Researcher: The target is a SIS domain-containing protein from Clostridium, possibly a single domain of it: MEIMKERDFYDVFELVEKADKNYVYGSGAVQKNAAKDLKRSMIFGNKLIYVIEGREETNIILDALSSKDIFFLLSLSGNNLFMNEFAQKLKEKDVKIISITQVGNNELASISDISLQFYTHPISVGENKTKLYSTTQFFLINQILLLKYLEYR

The starting binder is a nanobody: QVQLAESGGGLVQAGGSLRLSCAASGRIGSIDSMGWFRQAPGKERDFVAGIEWEGGTTYYADSVKGRFTITRDNYKNTLYLQMDSLKPEDTAVYYCKGRFDYPGYNLHLEVWGQGTLVTVSS

Folding the sequences together gives this model.
């Protein structure tokens, strides 16, 4: 998180301000909650972000998107197949992509115009093969984005 | 907290069929996705097939397309892999993997099963 606090985010906010519409989509249940949280946070900064909730809505919205729009894409691994197919369709329409993923080389980050990454260290539980990841970092990045946006505007 | 139990492995002749099952139990939360991986002796685990729980979208490795079918039972929280036209190169330990979300707790889990051996003899 310290690396994100020191990032100036000017590149992100230039895209956000130039865009006709800002959208957000999360790949799983936690990311969908984080997408709603981003919308709610940015309302305090007088910036509307439209949440796309379901997979069917992603297909519907593609017809309305243009190169004047931007999309925030939230994915923990950055390797979700549906998300990355959607991201590729966004690139084909010249929609700008800002991704939020865990740290690492992942497909979503590689195709995004801006890649924001956070660290989450998994813990192993017992002898079984369970790994737990904290995803609170999505919400912390949302808060950092709001505070930095308030400084920017 | 979540357990995955595979079953249905065994010995089969080339050209034969097997059906694998993977039952999820415990505090499951929200299922994000489940899939099958396999590990031949001395090799890494390779992706075989997966299903994303929302919408039921399926994915297959090129080596199994047209021969294997992944399905799910939402009521039983059970994943299946129908394996047809089996070849000796399909011999491996097959592992079930599940991804589970707990959005109220900001937690994501990745769980592996213990594996089930599939042996395909020529």
């Amino acid at each position: 998180m310290e690396i994100m606090k020191e990032r100036d985010f000017y590149d992100v906010f230039e895209l956000v301000e130039k865009a006709d519409k800002n959208y957000v989509y999360g790949s799983g249940a936690v990311q969908k909650n984080a997408a709603k949280d981003l919308k709610r946070s940015m309302i305090f900064g007088n910036k509307l972000i439209y949440v796309i909730e379901g997979r069917e809505e992603t297909n519907i919205i593609l017809d309305a998107l243009s190169s004047k729009d931007i999309f925030f894409l939230l994915s923990l691994s950055g390797n979700n197949l549906f998300m990355n197919e959607f991201a590729q369709k966004l690139k084909e329409k010249d929609v700008k992509i800002i991704s939020i993923t865990q740290v690492g080389n992942n497909e979503l980050a590689s195709i995004s115009d801006i890649s924001l990454q956070f660290y989450t260290h998994p813990i192993s539980v017992g002898e079984n093969k369970t790994k737990l990841y904290s995803t609170t970092q999505f919400f912390l990045i949302n808060q950092i984005l709001l505070l930095k946006y308030l400084e920017y505007r | 907290q979540v357990q995955l139990a595979e079953s249905g492995g065994g010995l089969v002749q080339a050209g034969g069929s097997l059906r694998l099952s993977c039952a999820a139990s415990g505090r499951i939360g929200s299922i994000d996705s489940m899939g099958w991986f396999r590990q031949a002796p001395g090799k890494e685990r390779d992706f075989v097939a997966g299903i994303e729980w929302e919408g039921g979208t399926t994915y297959y490795a090129d080596s199994v397309k047209g021969r294997f079918t992944i399905t799910r039972d939402n009521y039983k929280n059970t994943l299946y892999l129908q394996m047809d036209s089996l070849k000796p190169e399909d011999t491996a330990v097959y592992y079930c993997k599940g991804r589970f979300d707990y959005p109220g707790y900001n937690l994501h889990l990745e769980v592996w099963g213990q594996g089930t051996l599939v042996t395909v003899s020529s």

How does it sit?

Modeller: All structures and binding outcomes here are computer predictions, not measurements. Numbering is sequential along each chain, not an antibody scheme.

The binder's CDR3 runs along a target strand, with Asn106, His108, Glu110 and framework Trp112 pairing backbone to backbone with the target's Thr135, Tyr133, Lys131 and Lys129. The binder's Asp101 and Pro103 rest against the target's Ala29 and Val30, in a helix. In CDR2, Glu52 and Glu54 form salt bridges with the target's Arg55, Glu54 also reaches its Lys32, and Tyr59 lies against its Leu81.

Researcher: The first step makes two substitutions in the binder: phenylalanine in place of Tyr59 and glycine in place of Asn106. Gain or loss?

Modeller: A predicted loss. Gly106 keeps the backbone bonds to the target's Thr135 but has no side chain to hydrogen-bond with Thr136 or cover Phe139. Phe59 adds contact with the target's Phe82, while the binder's Glu54 loses its salt bridges. Either substitution could be responsible.

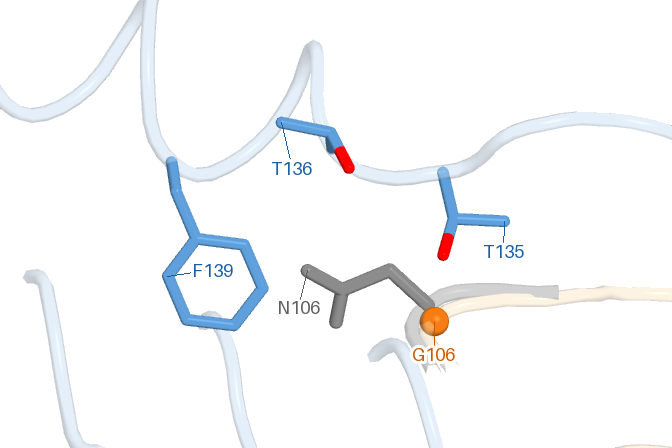
Glycine in place of Asn106 near the target's Thr135, Thr136 and Phe139, with the old side chain gray, the new residue orange and target residues blue. Here and below, any dashes link polar atoms that lie close in one sampled model; the text counts only contacts that most of the models share.

Researcher: Evaluate valine in place of both Pro103 and Leu109: better, worse or equivalent?

Modeller: A better binder, as modelled. Val103 keeps proline's contacts with the target's Ala29 and Val30 and adds Asn33. The shorter Val109 stays on the target's Leu132 but leaves Thr130. Compact hydrophobic groups may suit both spots, though I can't divide the credit. This becomes the baseline, the design to beat.

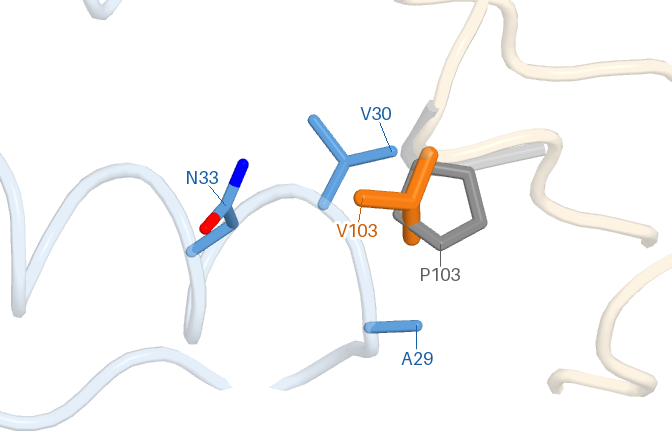
Valine in place of Pro103, beside the target's Ala29, Val30 and Asn33.

Researcher: Is the target bound less tightly with leucine in place of both Tyr59 and Asp101?

Modeller: Yes, far less tightly by prediction, and no reliable binding position emerges. Asp101 hydrogen-bonds to the backbone of the target's Ala29, which a leucine side chain cannot do, and Tyr59 offers its Leu81 a broad ring. Either loss might matter.

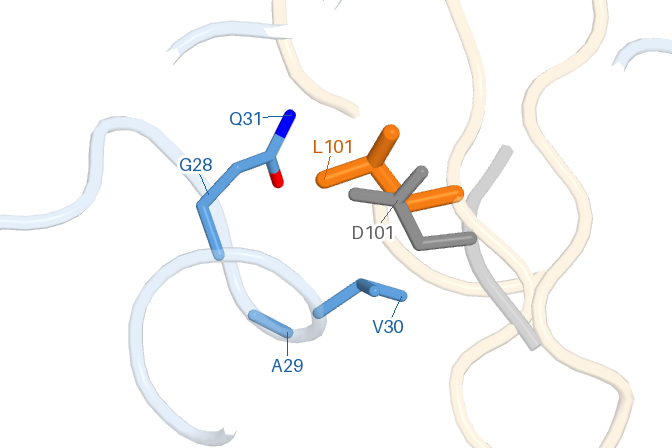
Leucine in place of Asp101, near the target's Gly28 to Gln31.

Researcher: Does glutamate in place of Asp101, with leucine in place of Val109, strengthen binding?

Modeller: No, predicted binding weakens greatly. The longer Glu101 still bonds to the target's Ala29 and adds Gly28 and the Val30 backbone, while Leu109 regains Thr130. These contacts don't explain the drop, but they show that touching more of the target need not help.

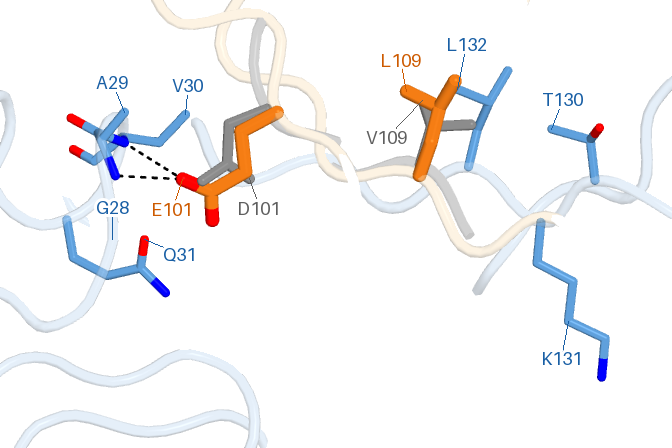
Glutamate in place of Asp101 and leucine in place of Val109, with the target's Gly28 to Gln31 and Thr130 to Leu132.

Researcher: Is serine in place of Tyr59, with phenylalanine in place of Val103, a gain or a loss?

Modeller: A large computed loss. Ser59 still touches the target's Leu81, but with little surface to offer. Phe103 retains Asn33 and loses Ala29 and Val30, perhaps because its ring is too bulky to settle against that helix. The two effects can't be separated.

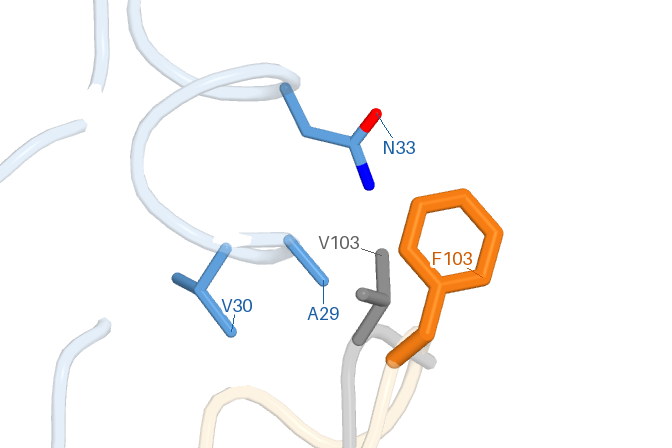
Phenylalanine in place of Val103, near the target's Ala29, Val30 and Asn33.

Researcher: How would you rate asparagine in place of Arg99?

Modeller: A better binder in the prediction, and the new baseline. Arg99, in CDR3, only grazes the target's Ser77, and Asn99 makes no lasting contact. Contacts give no explanation, though shedding a positive charge may help against a site bearing lysines and an arginine.

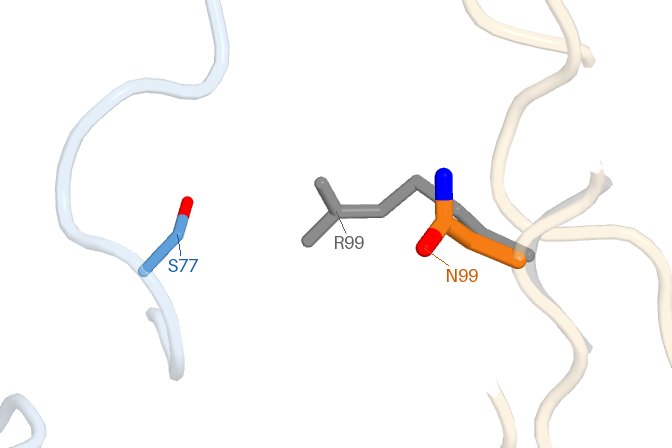
Asparagine in place of Arg99, with the target's Ser77.

Researcher: Does binding loosen with glutamate in place of Gly104 and aspartate in place of Tyr105?

Modeller: No, it is predicted to tighten, so both are carried forward. Neither CDR3 position contacts the target consistently, before or after. Elsewhere, the binder's Val109 and Trp112 pick up contacts with the target's Leu132 and Lys129, while Asn106 loses its bond to Thr136. The effect is probably indirect, through loop shape or added negative charge.

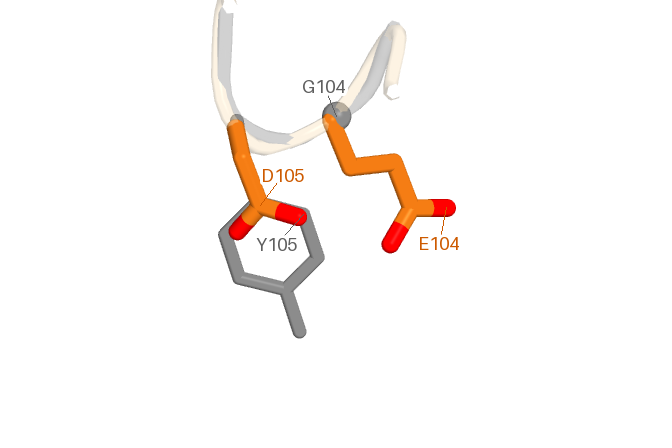
Glutamate in place of Gly104 and aspartate in place of Tyr105, with no target residue close enough to draw.

Researcher: Do valine in place of Thr57 and tyrosine in place of Glu110 bring stronger binding?

Modeller: No, modelled binding is much weaker. In the baseline, Thr57 of CDR2 hydrogen-bonds to the target's Arg55. Valine lacks that hydroxyl and leans on Leu81 instead. Tyr110 keeps the backbone pairing with the target's Lys131 and the contact with Tyr133, but the binder's His108 stops packing against that ring.

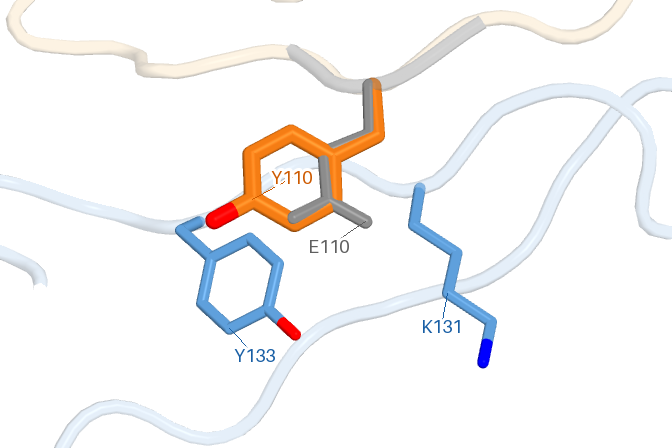
Tyrosine in place of Glu110, beside the target's Lys131 and Tyr133.

Researcher: And tyrosine in place of Glu110 alone: gain or loss?

Modeller: A large predicted loss, so this substitution is damaging by itself. Its own contacts persist, but the binder's His108 again loses packing on the target's Tyr133, and Glu52 loses contacts with Leu81 and Phe82. I infer that the ring disturbs its neighbours, or that a negative charge near the target's Lys131 matters.

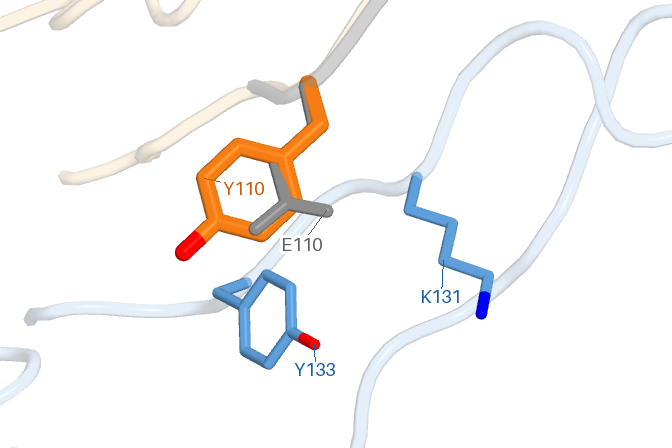
Tyrosine in place of Glu110 as a lone substitution, with the target's Lys131 and Tyr133.

Researcher: Evaluate threonine in place of Val103 with tryptophan in place of Glu110.

Modeller: A far worse binder by prediction, with no trustworthy placement. Tryptophan, like tyrosine, trades the acid for a large ring, which plausibly hurts for the same reason. Threonine also brings a hydroxyl to the target's nonpolar Ala29 and Val30, but its share is unknown.

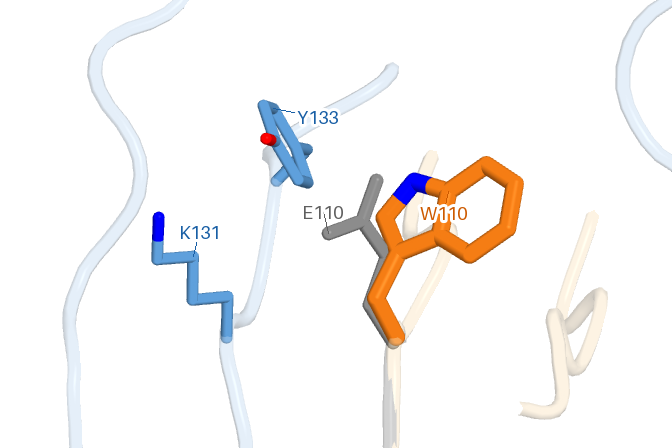
Tryptophan in place of Glu110 near the target's Lys131 and Tyr133, with the variant laid onto the earlier design's pose.

Researcher: Is the hold weaker with methionine in place of Glu52 and asparagine in place of Tyr102?

Modeller: Yes, weaker as computed. Met52 lies against the target's Arg55 and Phe82 but cannot replace glutamate's salt bridge or its bonds to the Leu81 and Phe82 backbone. The binder's Glu54 also loses its bridge to the target's Lys32. Position 102 only brushes the target's Val30 either way, so the missing acid is the likelier cause.

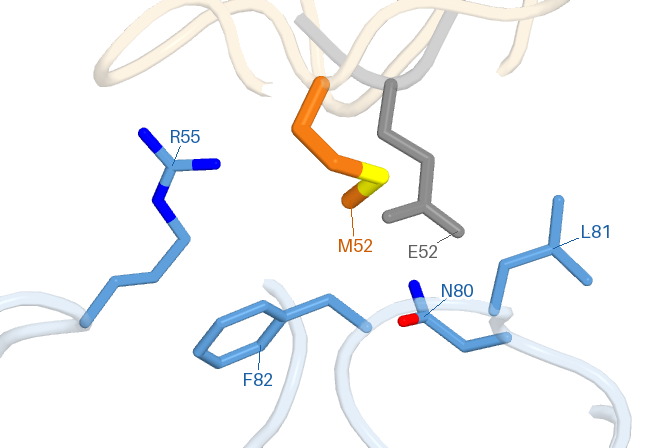
Methionine in place of Glu52, among the target's Arg55, Asn80, Leu81 and Phe82.

Researcher: Does aspartate in place of Glu54, with glutamate in place of Tyr102, beat the baseline?

Modeller: No, expected binding weakens. Asp54 keeps the salt bridge to the target's Arg55 but loses Lys32, presumably because it is too short to span both. Glu102 makes no regular contact, and the binder's Val103 slips off the target's Val30 and Asn33. Either substitution may contribute, but extra negative charge is evidently no guarantee.

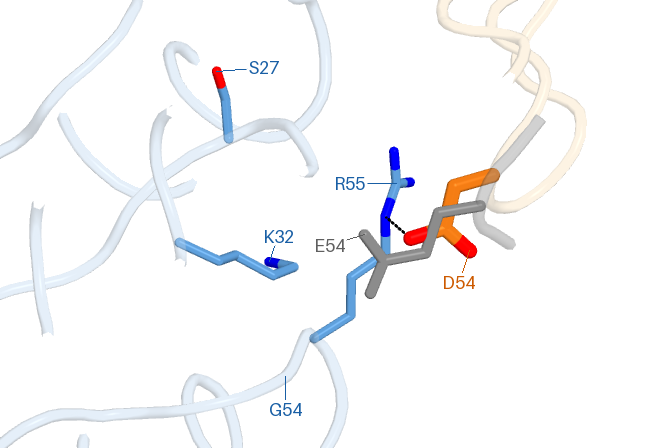
Aspartate in place of Glu54, with the target's Ser27, Lys32, Gly54 and Arg55.

Researcher: Is asparagine in place of both Tyr59 and Val103 a gain or a loss?

Modeller: A loss, the prediction says. Asn59 still meets the target's Leu81. Asn103 gains a hydrogen bond to the backbone of the target's Val30 but leaves Asn33. Both put polar amides against nonpolar surface, which may cost more than the new bond returns.

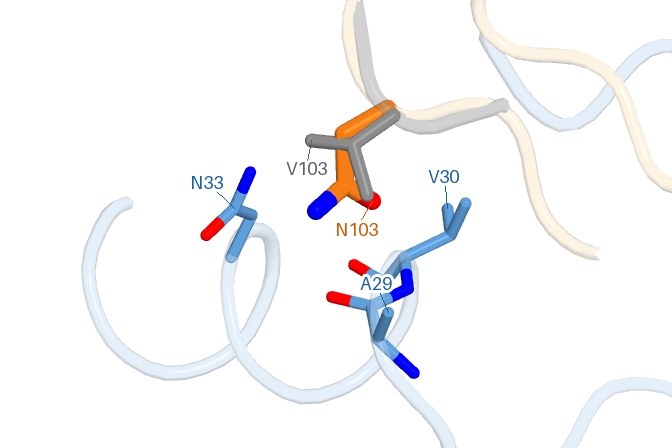
Asparagine in place of Val103, beside the target's Ala29, Val30 and Asn33.

Researcher: Better, worse or equivalent with glutamine in place of Val111?

Modeller: About equivalent as modelled, so the baseline stays. Val111 skims the target's Lys129 and Thr130, whereas Gln111 rests on Thr130 and hydrogen-bonds to it. That bond may merely replace one to water.

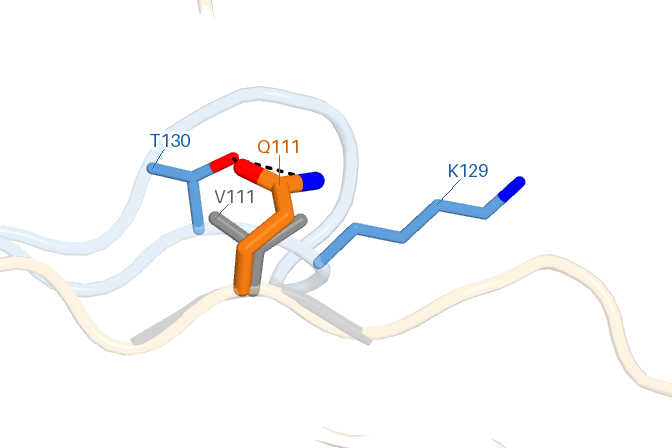
Glutamine in place of Val111, next to the target's Lys129 and Thr130.

Researcher: Is binding looser with tryptophan in place of Val103 and serine in place of Leu107?

Modeller: Yes, predicted to be far looser, with no dependable arrangement of the complex. Tryptophan may be too large for valine's spot on the target's helix. Leu107 only lightly touches the target's Val30 and Leu132 to Thr135, but it could support the loop's shape, so I can't blame tryptophan alone.

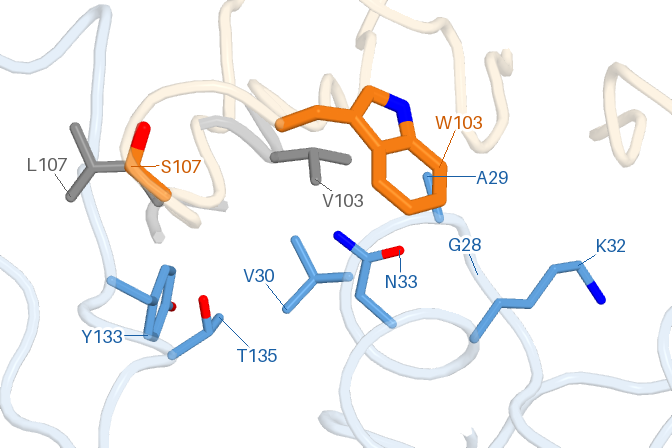
Tryptophan in place of Val103 and serine in place of Leu107, laid onto the earlier design's pose, near target residues including Ala29, Val30, Asn33 and Tyr133.

Researcher: Do alanine in place of Thr57 and isoleucine in place of Val109 strengthen binding?

Modeller: No, it weakens in the model. Ala57 cannot make threonine's hydrogen bond to the target's Arg55, and the binder's Glu54 loses a bond to that arginine's backbone, as it does with Val57. Ile109 contacts the target's Leu132 just as valine does, though its extra bulk could still count.

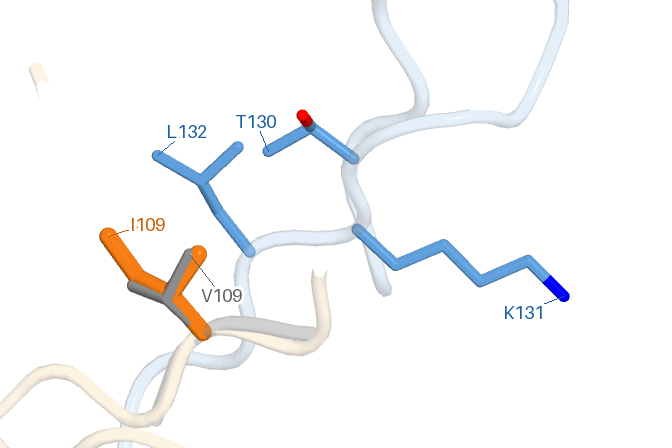
Isoleucine in place of Val109, along the target's Thr130, Lys131 and Leu132.

Researcher: Is restoring proline in place of Val103 a gain or a loss?

Modeller: Seemingly neither: the prediction is about level, and valine stays. Proline covers the target's Ala29 and Val30 without Asn33, so that contact appears dispensable. This hints that the earlier paired gain owes more to Val109, although the surrounding loop now differs.

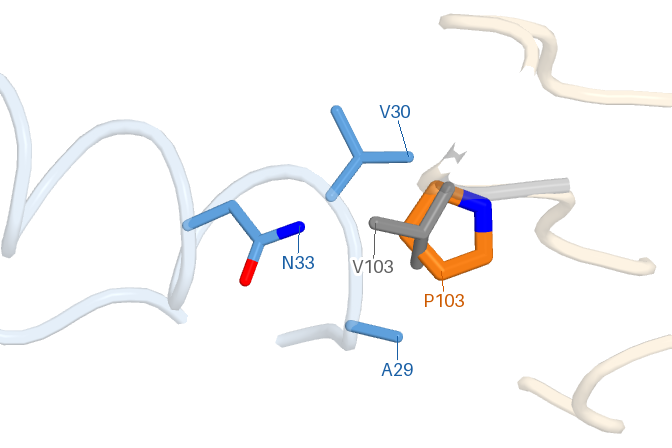
Proline in place of Val103, with the target's Ala29, Val30 and Asn33.

Researcher: Which design comes out best overall?

Modeller: The one carrying Asn99, Val103, Glu104, Asp105 and Val109. It is predicted to bind far better than the start, with a confidently modelled interface: QVQLAESGGGLVQAGGSLRLSCAASGRIGSIDSMGWFRQAPGKERDFVAGIEWEGGTTYYADSVKGRFTITRDNYKNTLYLQMDSLKPEDTAVYYCKGNFDYVEDNLHVEVWGQGTLVTVSS

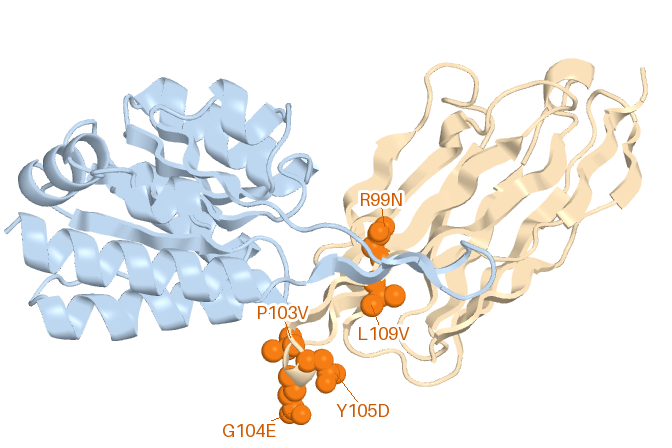
The final complex, with the target pale blue, the binder pale orange and side chains that differ from the start as orange spheres.

Researcher: What does this target want from a binder?

Modeller: The predictions favor backbone pairing with the target's Lys129 to Thr135, supplied by the binder's Asn106, His108, Glu110 and Trp112, with framework Gln114 also bonding to Lys129. In CDR2, they favor long acids at 52 and 54 and a hydroxyl at 57 around the target's Arg55 and Lys32, plus Tyr59 against its Leu81. In CDR3, they favor Asp101 at the target's Ala29 backbone, compact valine or proline at 103, and valine at 109 against its Leu132. At the margins, they prefer asparagine to arginine at 99, and acids together at 104 and 105.

The clearest thing to avoid is an aromatic ring in place of Glu110. Bulky or polar groups at 103, longer side chains at 101 and 109, and changes to the CDR2 contacts are also disfavored, though that evidence comes from paired substitutions.